Client: The target is a STAS domain-containing protein from Nonomuraea, possibly just one domain of it: MSDVQRVDHDTCTVLRLVGAFGSEAEPATRLQEVMNLLPTPACVVLDVTEMTNWDETTVDALIGAGKQAWSEAGWLVVAAAPPGLAERFHAAALPFVLYDTTDDAVAAFGSQR

The starting binder is this nanobody: QVQLQESGGGLVQPGGSLRLSCAASGLTSSNYFFSWYRQAPGKERELVATTQSITGLIQYADSVKGRFTISRDNAKNTVSLQMNSLKPEDTAVYYCNLYFLGGGGEENYWGQGTQVTVSS

Backbone model:
């Protein structure tokens, strides 16, 4: 099963992706629902540390969330992406900002005041 | 029509420095990524550094952290890449990239590339 957990910080919101994210639409829909509830402009850290499974549909959903935040003058970064997922983002030639850890990503938003 | 003009490539000895520059003209958005990518012979193109125009967020590839610095001049729509402590493995064609959402959808523009060669 999958879950999207929200933790608010002063300068950003951390969304933790927990569990199996696969070809079924439900995990992507849940992420989109949480994204739609965020104030705009949204500054989002996607923490994928506990994401145990992903596929092409997952990649598309994460890219879509990033574009949604960006279209509303916000920003979305990804923390703890496994090498295979990081490679997929880089291969798309889209400028996704990746951090090794969630703490690094949160600190980067706090330092960009 | 967006145009990207790159400059600053060349031949340098290991440990040396180069500064790349890229100027954008015809840009219709203030919300964009300005990035440097590189591609070495026989390898896939990789992101070197990127900066977001609104948030100011910056990301570097691990292989260049601490040695390369990306900076942006808002008034001139110019991005620069200061490359210090250059190594032979930094040898590649470096590409300027501009990515944004325009009125007609996603816009992704690439420069022609500038050669950086680090060799004794």

What is the site like?

Consultant: It includes the target's helical stretch carrying K67, W70 and S71, the loop residues A73 and G74, and W75 on a strand. It also takes in a hydrophobic loop from A93 to V97, and F109 and Q112 on the last helix. All the structures and binding effects we discuss are computed predictions, not laboratory measurements. Numbering runs sequentially along each chain, without an antibody scheme.

Client: All replacements are in the nanobody. What about G56Y in CDR2 with Y99K in CDR3?

Consultant: The pair is predicted to be damaging. It stiffens a flexible position and swaps an aromatic ring for a positive charge. Neither the start nor the mutant has a reliable placement on the target, so contacts cannot explain the loss.

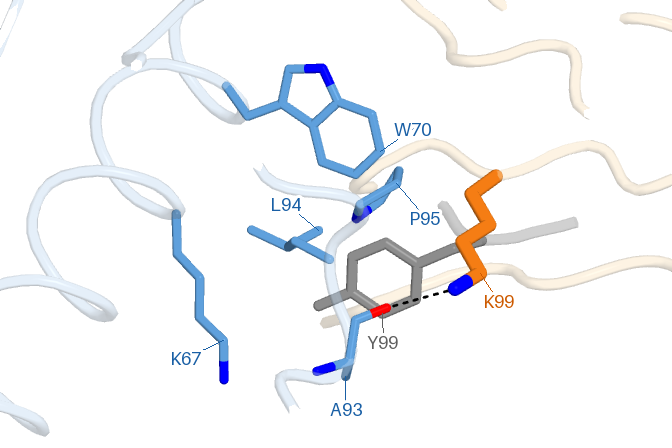
Y99K near target K67, W70, L94 and P95, with the old side chain gray, the new one orange and target residues blue. Dashes in these pictures mark polar contacts in a single prediction; the text counts only contacts that most of the models share.

Client: L57S in CDR2 with Y99M?

Consultant: That is inferior to the start by the score. A hydrophobic leucine becomes small and polar, tyrosine becomes a flexible chain, and the placement stays uncertain.

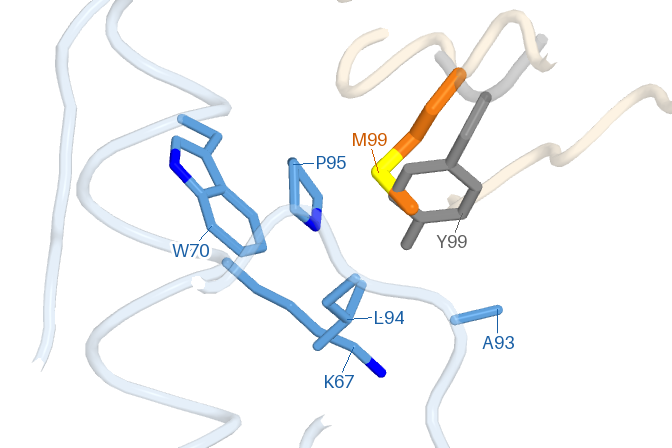
Y99M beside target K67, W70, L94 and P95.

Client: And L57Y with Y99F?

Consultant: A predicted loss. Position 57 gains a ring while 99 sheds only its hydroxyl, but there is no dependable interface to interpret.

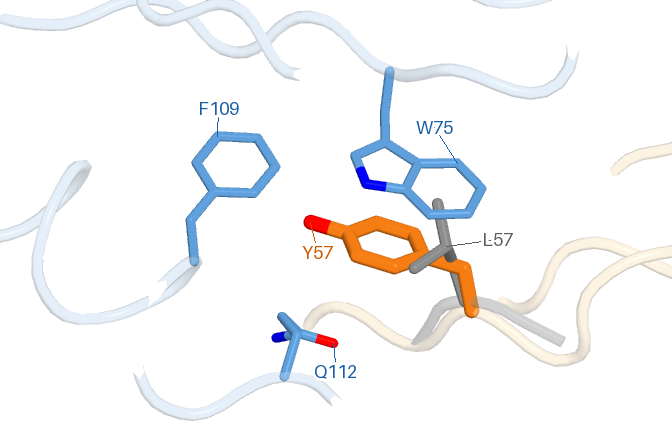
L57Y near target W75, F109 and Q112, with the old binder overlaid on the new pose.

Client: What does L57F do alongside L101H in CDR3?

Consultant: It is predicted to be damaging. Both leucines give way to rings, one nonpolar and one polar, and the nanobody still finds no clear seat.

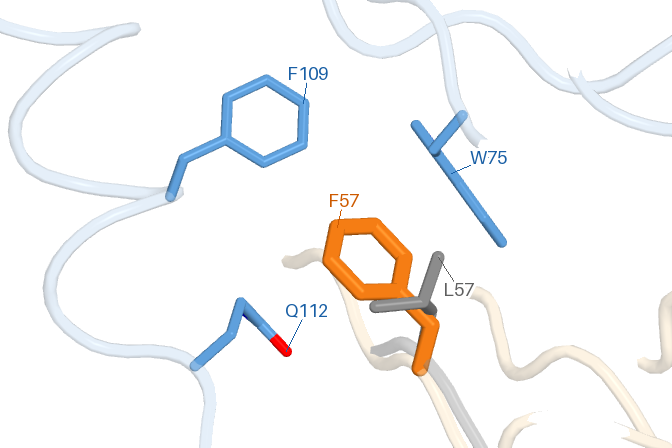
L57F near target W75, F109 and Q112, with the old binder superimposed on the new pose.

Client: Y99Q and N108L, both in CDR3?

Consultant: By the score, this mutant is inferior. The loop becomes more polar at 99 and greasier at 108, with no trustworthy contacts to say which matters.

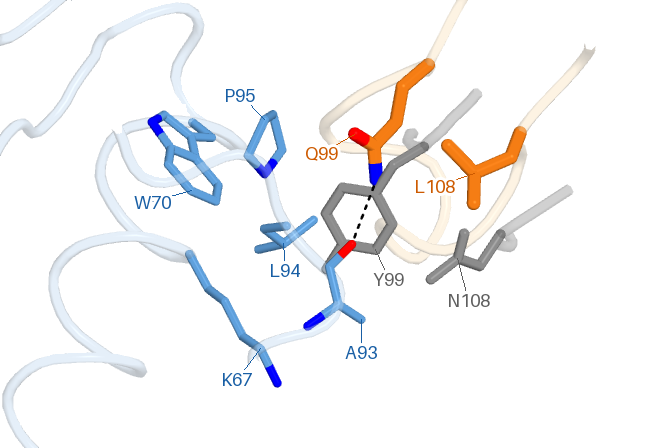
Y99Q and N108L with target K67, W70, A93, L94 and P95.

Client: How about I58F in CDR2 with E106I in CDR3?

Consultant: Another predicted loss. Adding hydrophobic surface and removing a negative charge leaves the docking unresolved.

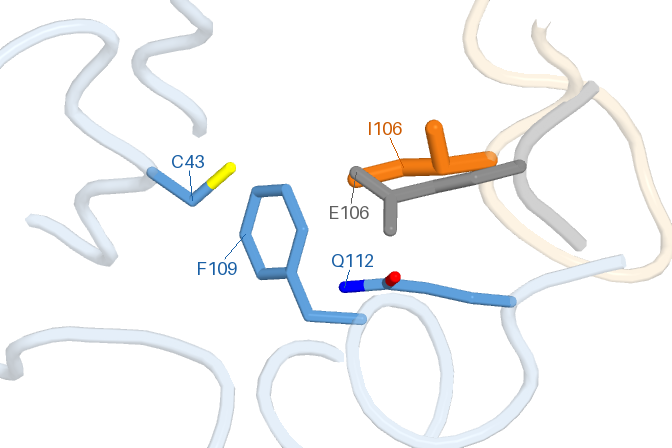
E106I near target C43, F109 and Q112, with the old binder overlaid on the new pose.

Client: Y99R with N108D?

Consultant: These are predicted to be damaging together. They put opposite charges into CDR3, but the model is too uncertain to assign either a partner.

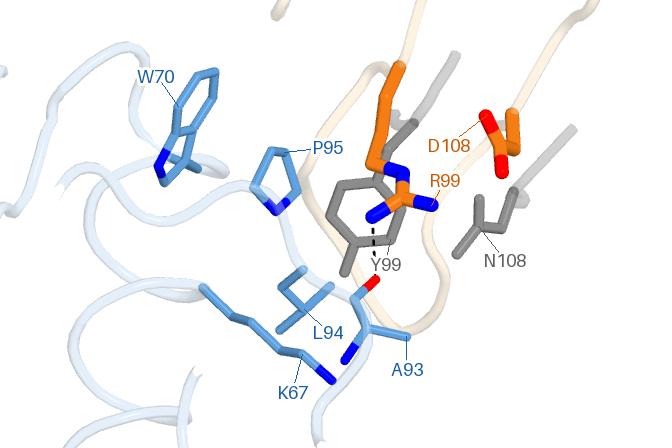
Y99R and N108D beside target K67, W70, A93, L94 and P95.

Client: And Y99R with E106R?

Consultant: Also inferior by the score. CDR3 turns markedly more positive without settling into a defined complex.

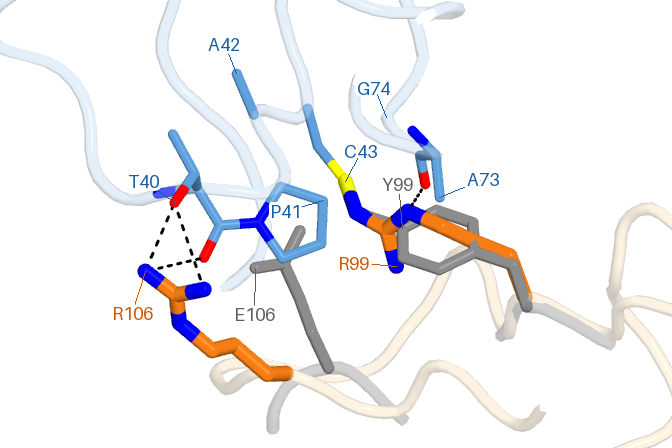
Y99R and E106R near target P41, C43, A73 and G74, with the old binder superimposed on the new pose.

Client: What of F33R in CDR1 with N108L?

Consultant: A predicted loss, so the start remains the working design. An aromatic ring becomes a long cation and an amide becomes hydrophobic, again with no reliable contacts to explain the result.

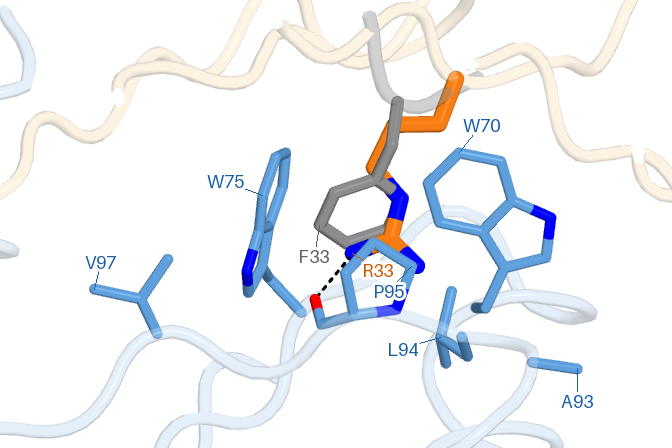
F33R among target W70, W75, P95 and V97.

Client: N31Y in CDR1 with F100G in CDR3?

Consultant: The pair is predicted to be tolerated, about level with the start. A defined pose does appear: the new Y31 rests on target A73 and hydrogen-bonds to the backbone of target G74, while G100 makes no lasting contact. With no gain by the score, neither replacement is kept.

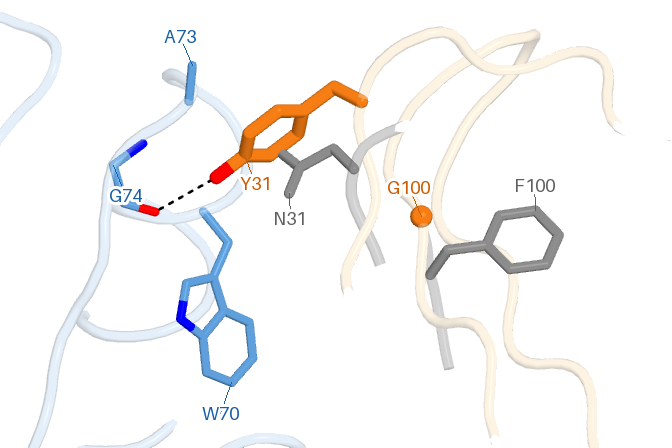
N31Y and F100G with target W70, A73 and G74.

Client: What about F33Y alone?

Consultant: It is predicted to be strongly advantageous, and becomes the working design. Where the start has no settled placement, Y33 now nestles against target W70, W75 and P95 and hydrogen-bonds to the backbone of W70 and G74. The only addition is a hydroxyl. It probably fixes the ring's position by pairing with exposed backbone groups amid hydrophobic side chains, which phenylalanine cannot do.

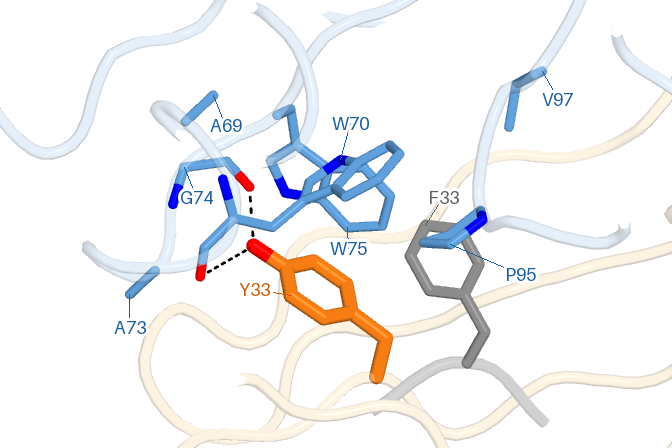
F33Y among target W70, G74, W75 and P95.

Client: On that design, I58L with Y99F?

Consultant: Predicted to be tolerated, with no real change, and not carried forward. Nanobody F99 lies against target W70, L94 and P95 as the tyrosine does, suggesting that this hydroxyl is dispensable. Position 58 keeps its hydrogen bond to target Q112, made through the backbone. Nanobody N31 and L101 pick up contacts with target W70, without net benefit.

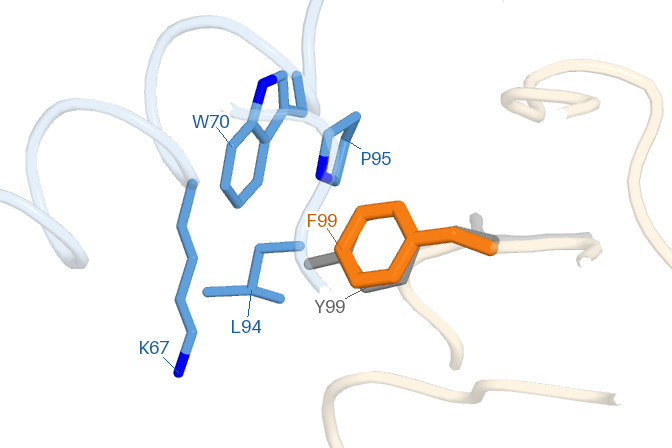
Y99F beside target K67, W70, L94 and P95.

Client: And Y33P?

Consultant: A large predicted loss. Proline offers neither the aromatic face that meets target W70, W75 and P95 nor the hydroxyl that reaches the backbone, and it may also distort CDR1. The defined pose disappears.

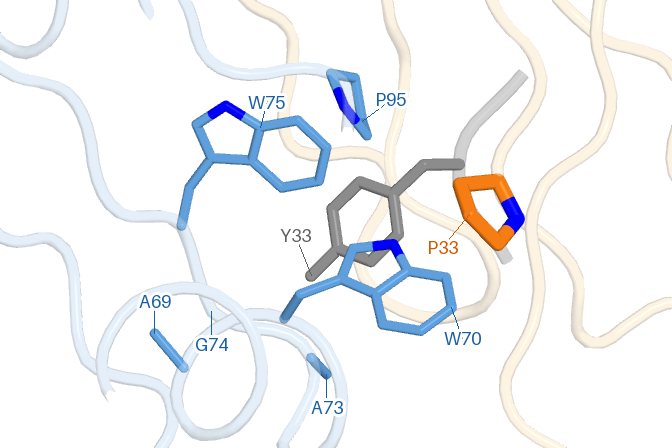
Y33P among target W70, G74, W75 and P95.

Client: T51F in CDR2 with L101I?

Consultant: This mutant is superior by the score, and both replacements join the working design. Position 51 only grazes target W75 before and after, and I101 meets target K67 and S71 just as leucine does. The contacts therefore do not explain the gain, and neither replacement can be credited alone.

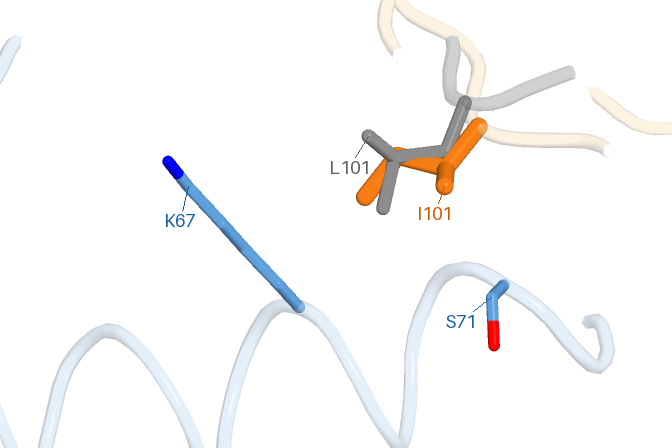
L101I next to target K67 and S71.

Client: What happens with I58K and Y99Q?

Consultant: They are predicted to be severely damaging. In the working design, I58 makes a backbone hydrogen bond to target Q112 and nanobody Y99 covers target W70, L94 and P95, whereas the mutant cannot be placed reliably. Losing a ring from that hydrophobic patch is a plausible cause, though the lysine may contribute.

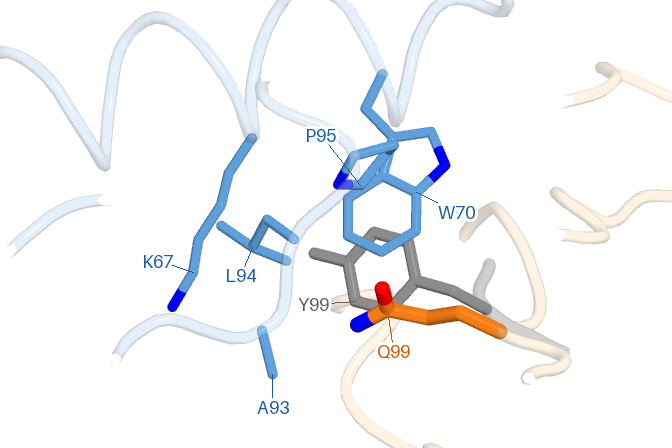
Y99Q beside target K67, W70, L94 and P95.

Client: Y33W with N108G?

Consultant: Far inferior by the score. W33 still touches target W70, W75 and P95 but lacks tyrosine's hydrogen bond to G74, and G108 gives up a faint contact with target A93 and L94. Elsewhere, nanobody N31 leaves target A73 and nanobody Y37 loses its bond to the A93 backbone, although E106 reaches target K67. The larger ring may shift the fit, or glycine may loosen CDR3.

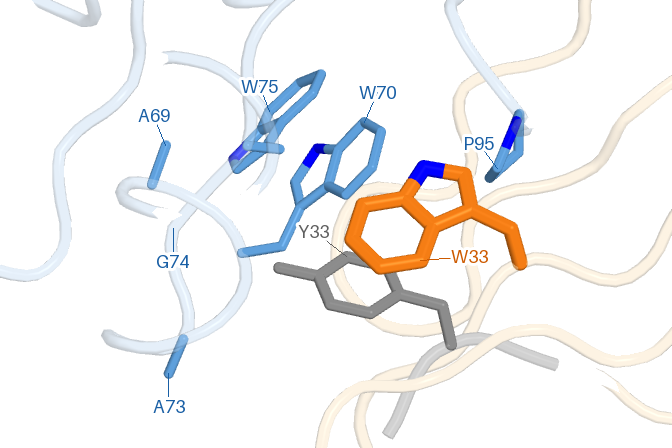
Y33W among target W70, A73, G74, W75 and P95.

Client: How about Y33D with L57R?

Consultant: A heavy predicted loss, leaving no dependable pose. The working design has Y33 in its hydrophobic niche and L57 against target W75, F109 and Q112. Both surfaces are largely nonpolar, so burying a charge at either is probably costly, but the two effects cannot be separated.

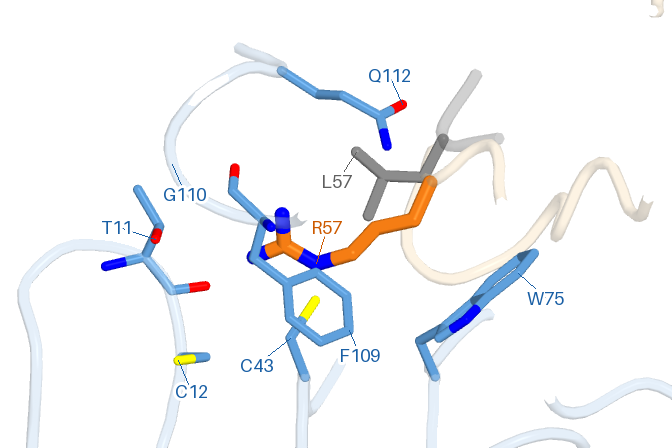
L57R near target C43, W75, F109 and Q112, with the mutant overlaid on the earlier design's pose.

Client: Q59R in CDR2 with Y99H?

Consultant: That is predicted to be damaging, and the nanobody sits differently. Q59 lies on target W75 and V97 and hydrogen-bonds to the target's own Y99, whereas R59 bonds to the backbone of target S71. Nanobody position 99 moves from target W70, L94 and P95 to W75. Arginine may fit the glutamine's place poorly, or histidine may be too small and polar for the tyrosine's patch.

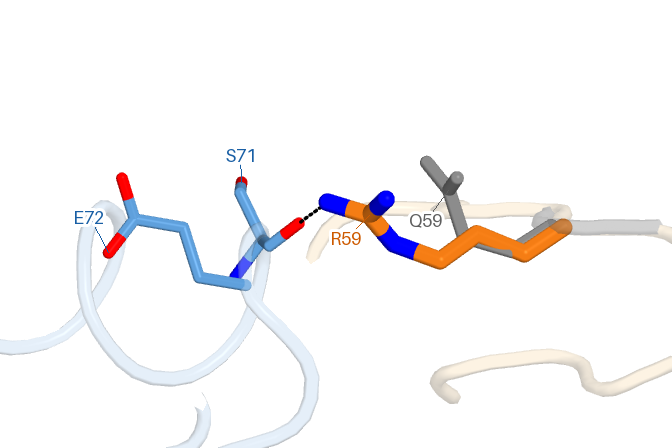
Q59R near target S71 and E72, with the old binder superimposed on the new pose.

Client: And S29V in CDR1 with I58T?

Consultant: A predicted gain, and both are kept. Position 29 has no persistent target contact either way, and T58 retains the backbone bond to target Q112. New hydrogen bonds appear elsewhere, from nanobody N31 and N108 to the backbones of target W70 and A93 respectively. The effect may be indirect, through loop positioning, and could come from either replacement.

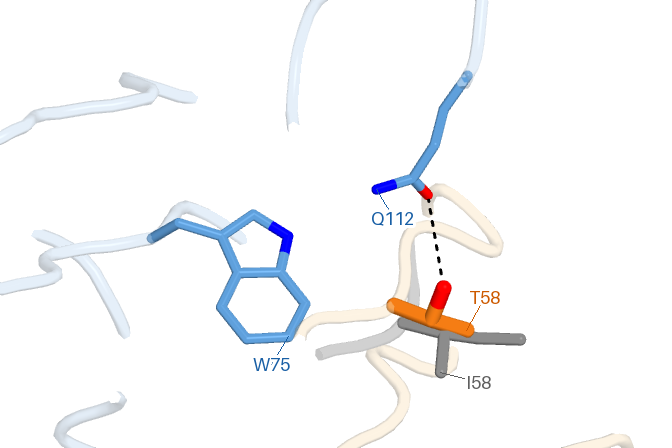
I58T beside target W75 and Q112.

Client: Which design comes out best overall?

Consultant: The one carrying S29V, F33Y, T51F, I58T and L101I. It is far superior to the start by the score and has a confidently modelled interface: QVQLQESGGGLVQPGGSLRLSCAASGLTVSNYYFSWYRQAPGKERELVATFQSITGLTQYADSVKGRFTISRDNAKNTVSLQMNSLKPEDTAVYYCNLYFIGGGGEENYWGQGTQVTVSS

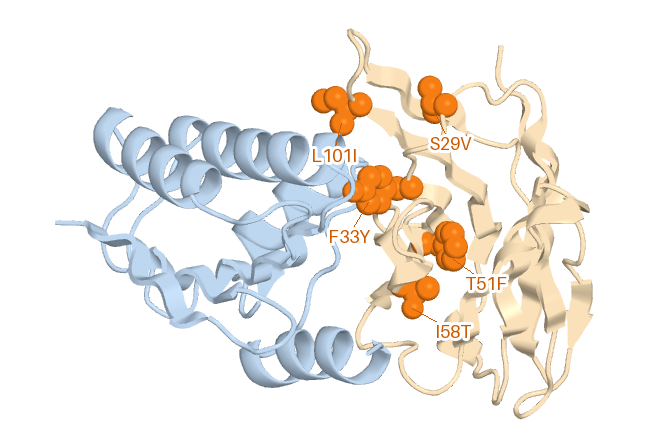
The whole final complex, with the target pale blue, the binder pale orange and side chains that differ from the start as orange spheres.

Client: So what does this target want from a binder?

Consultant: The predictions favor rings against its hydrophobic surface, combined with hydrogen bonds to its exposed backbone. The clearest case is tyrosine at nanobody position 33, which covers target W70 and P95 while bonding to the backbone of W70 and G74. Nanobody position 99 suits tyrosine or, apparently, phenylalanine over target W70, L94 and P95. Position 101 suits an aliphatic side chain beside target K67 and S71.

In CDR2, the favored arrangement puts leucine at 57 and glutamine at 59 against target W75. Position 58 keeps its backbone bond as isoleucine, leucine or threonine. Nanobody N31, Y37 and N108 add hydrogen bonds to the target backbone, and E106 forms a salt bridge with target K67, though no mutant isolates their worth.

The predictions argue against trading away the tyrosine at 33. They also disfavor charged or more polar replacements at 57, 59 and 99, with less certainty because those all come in paired mutants.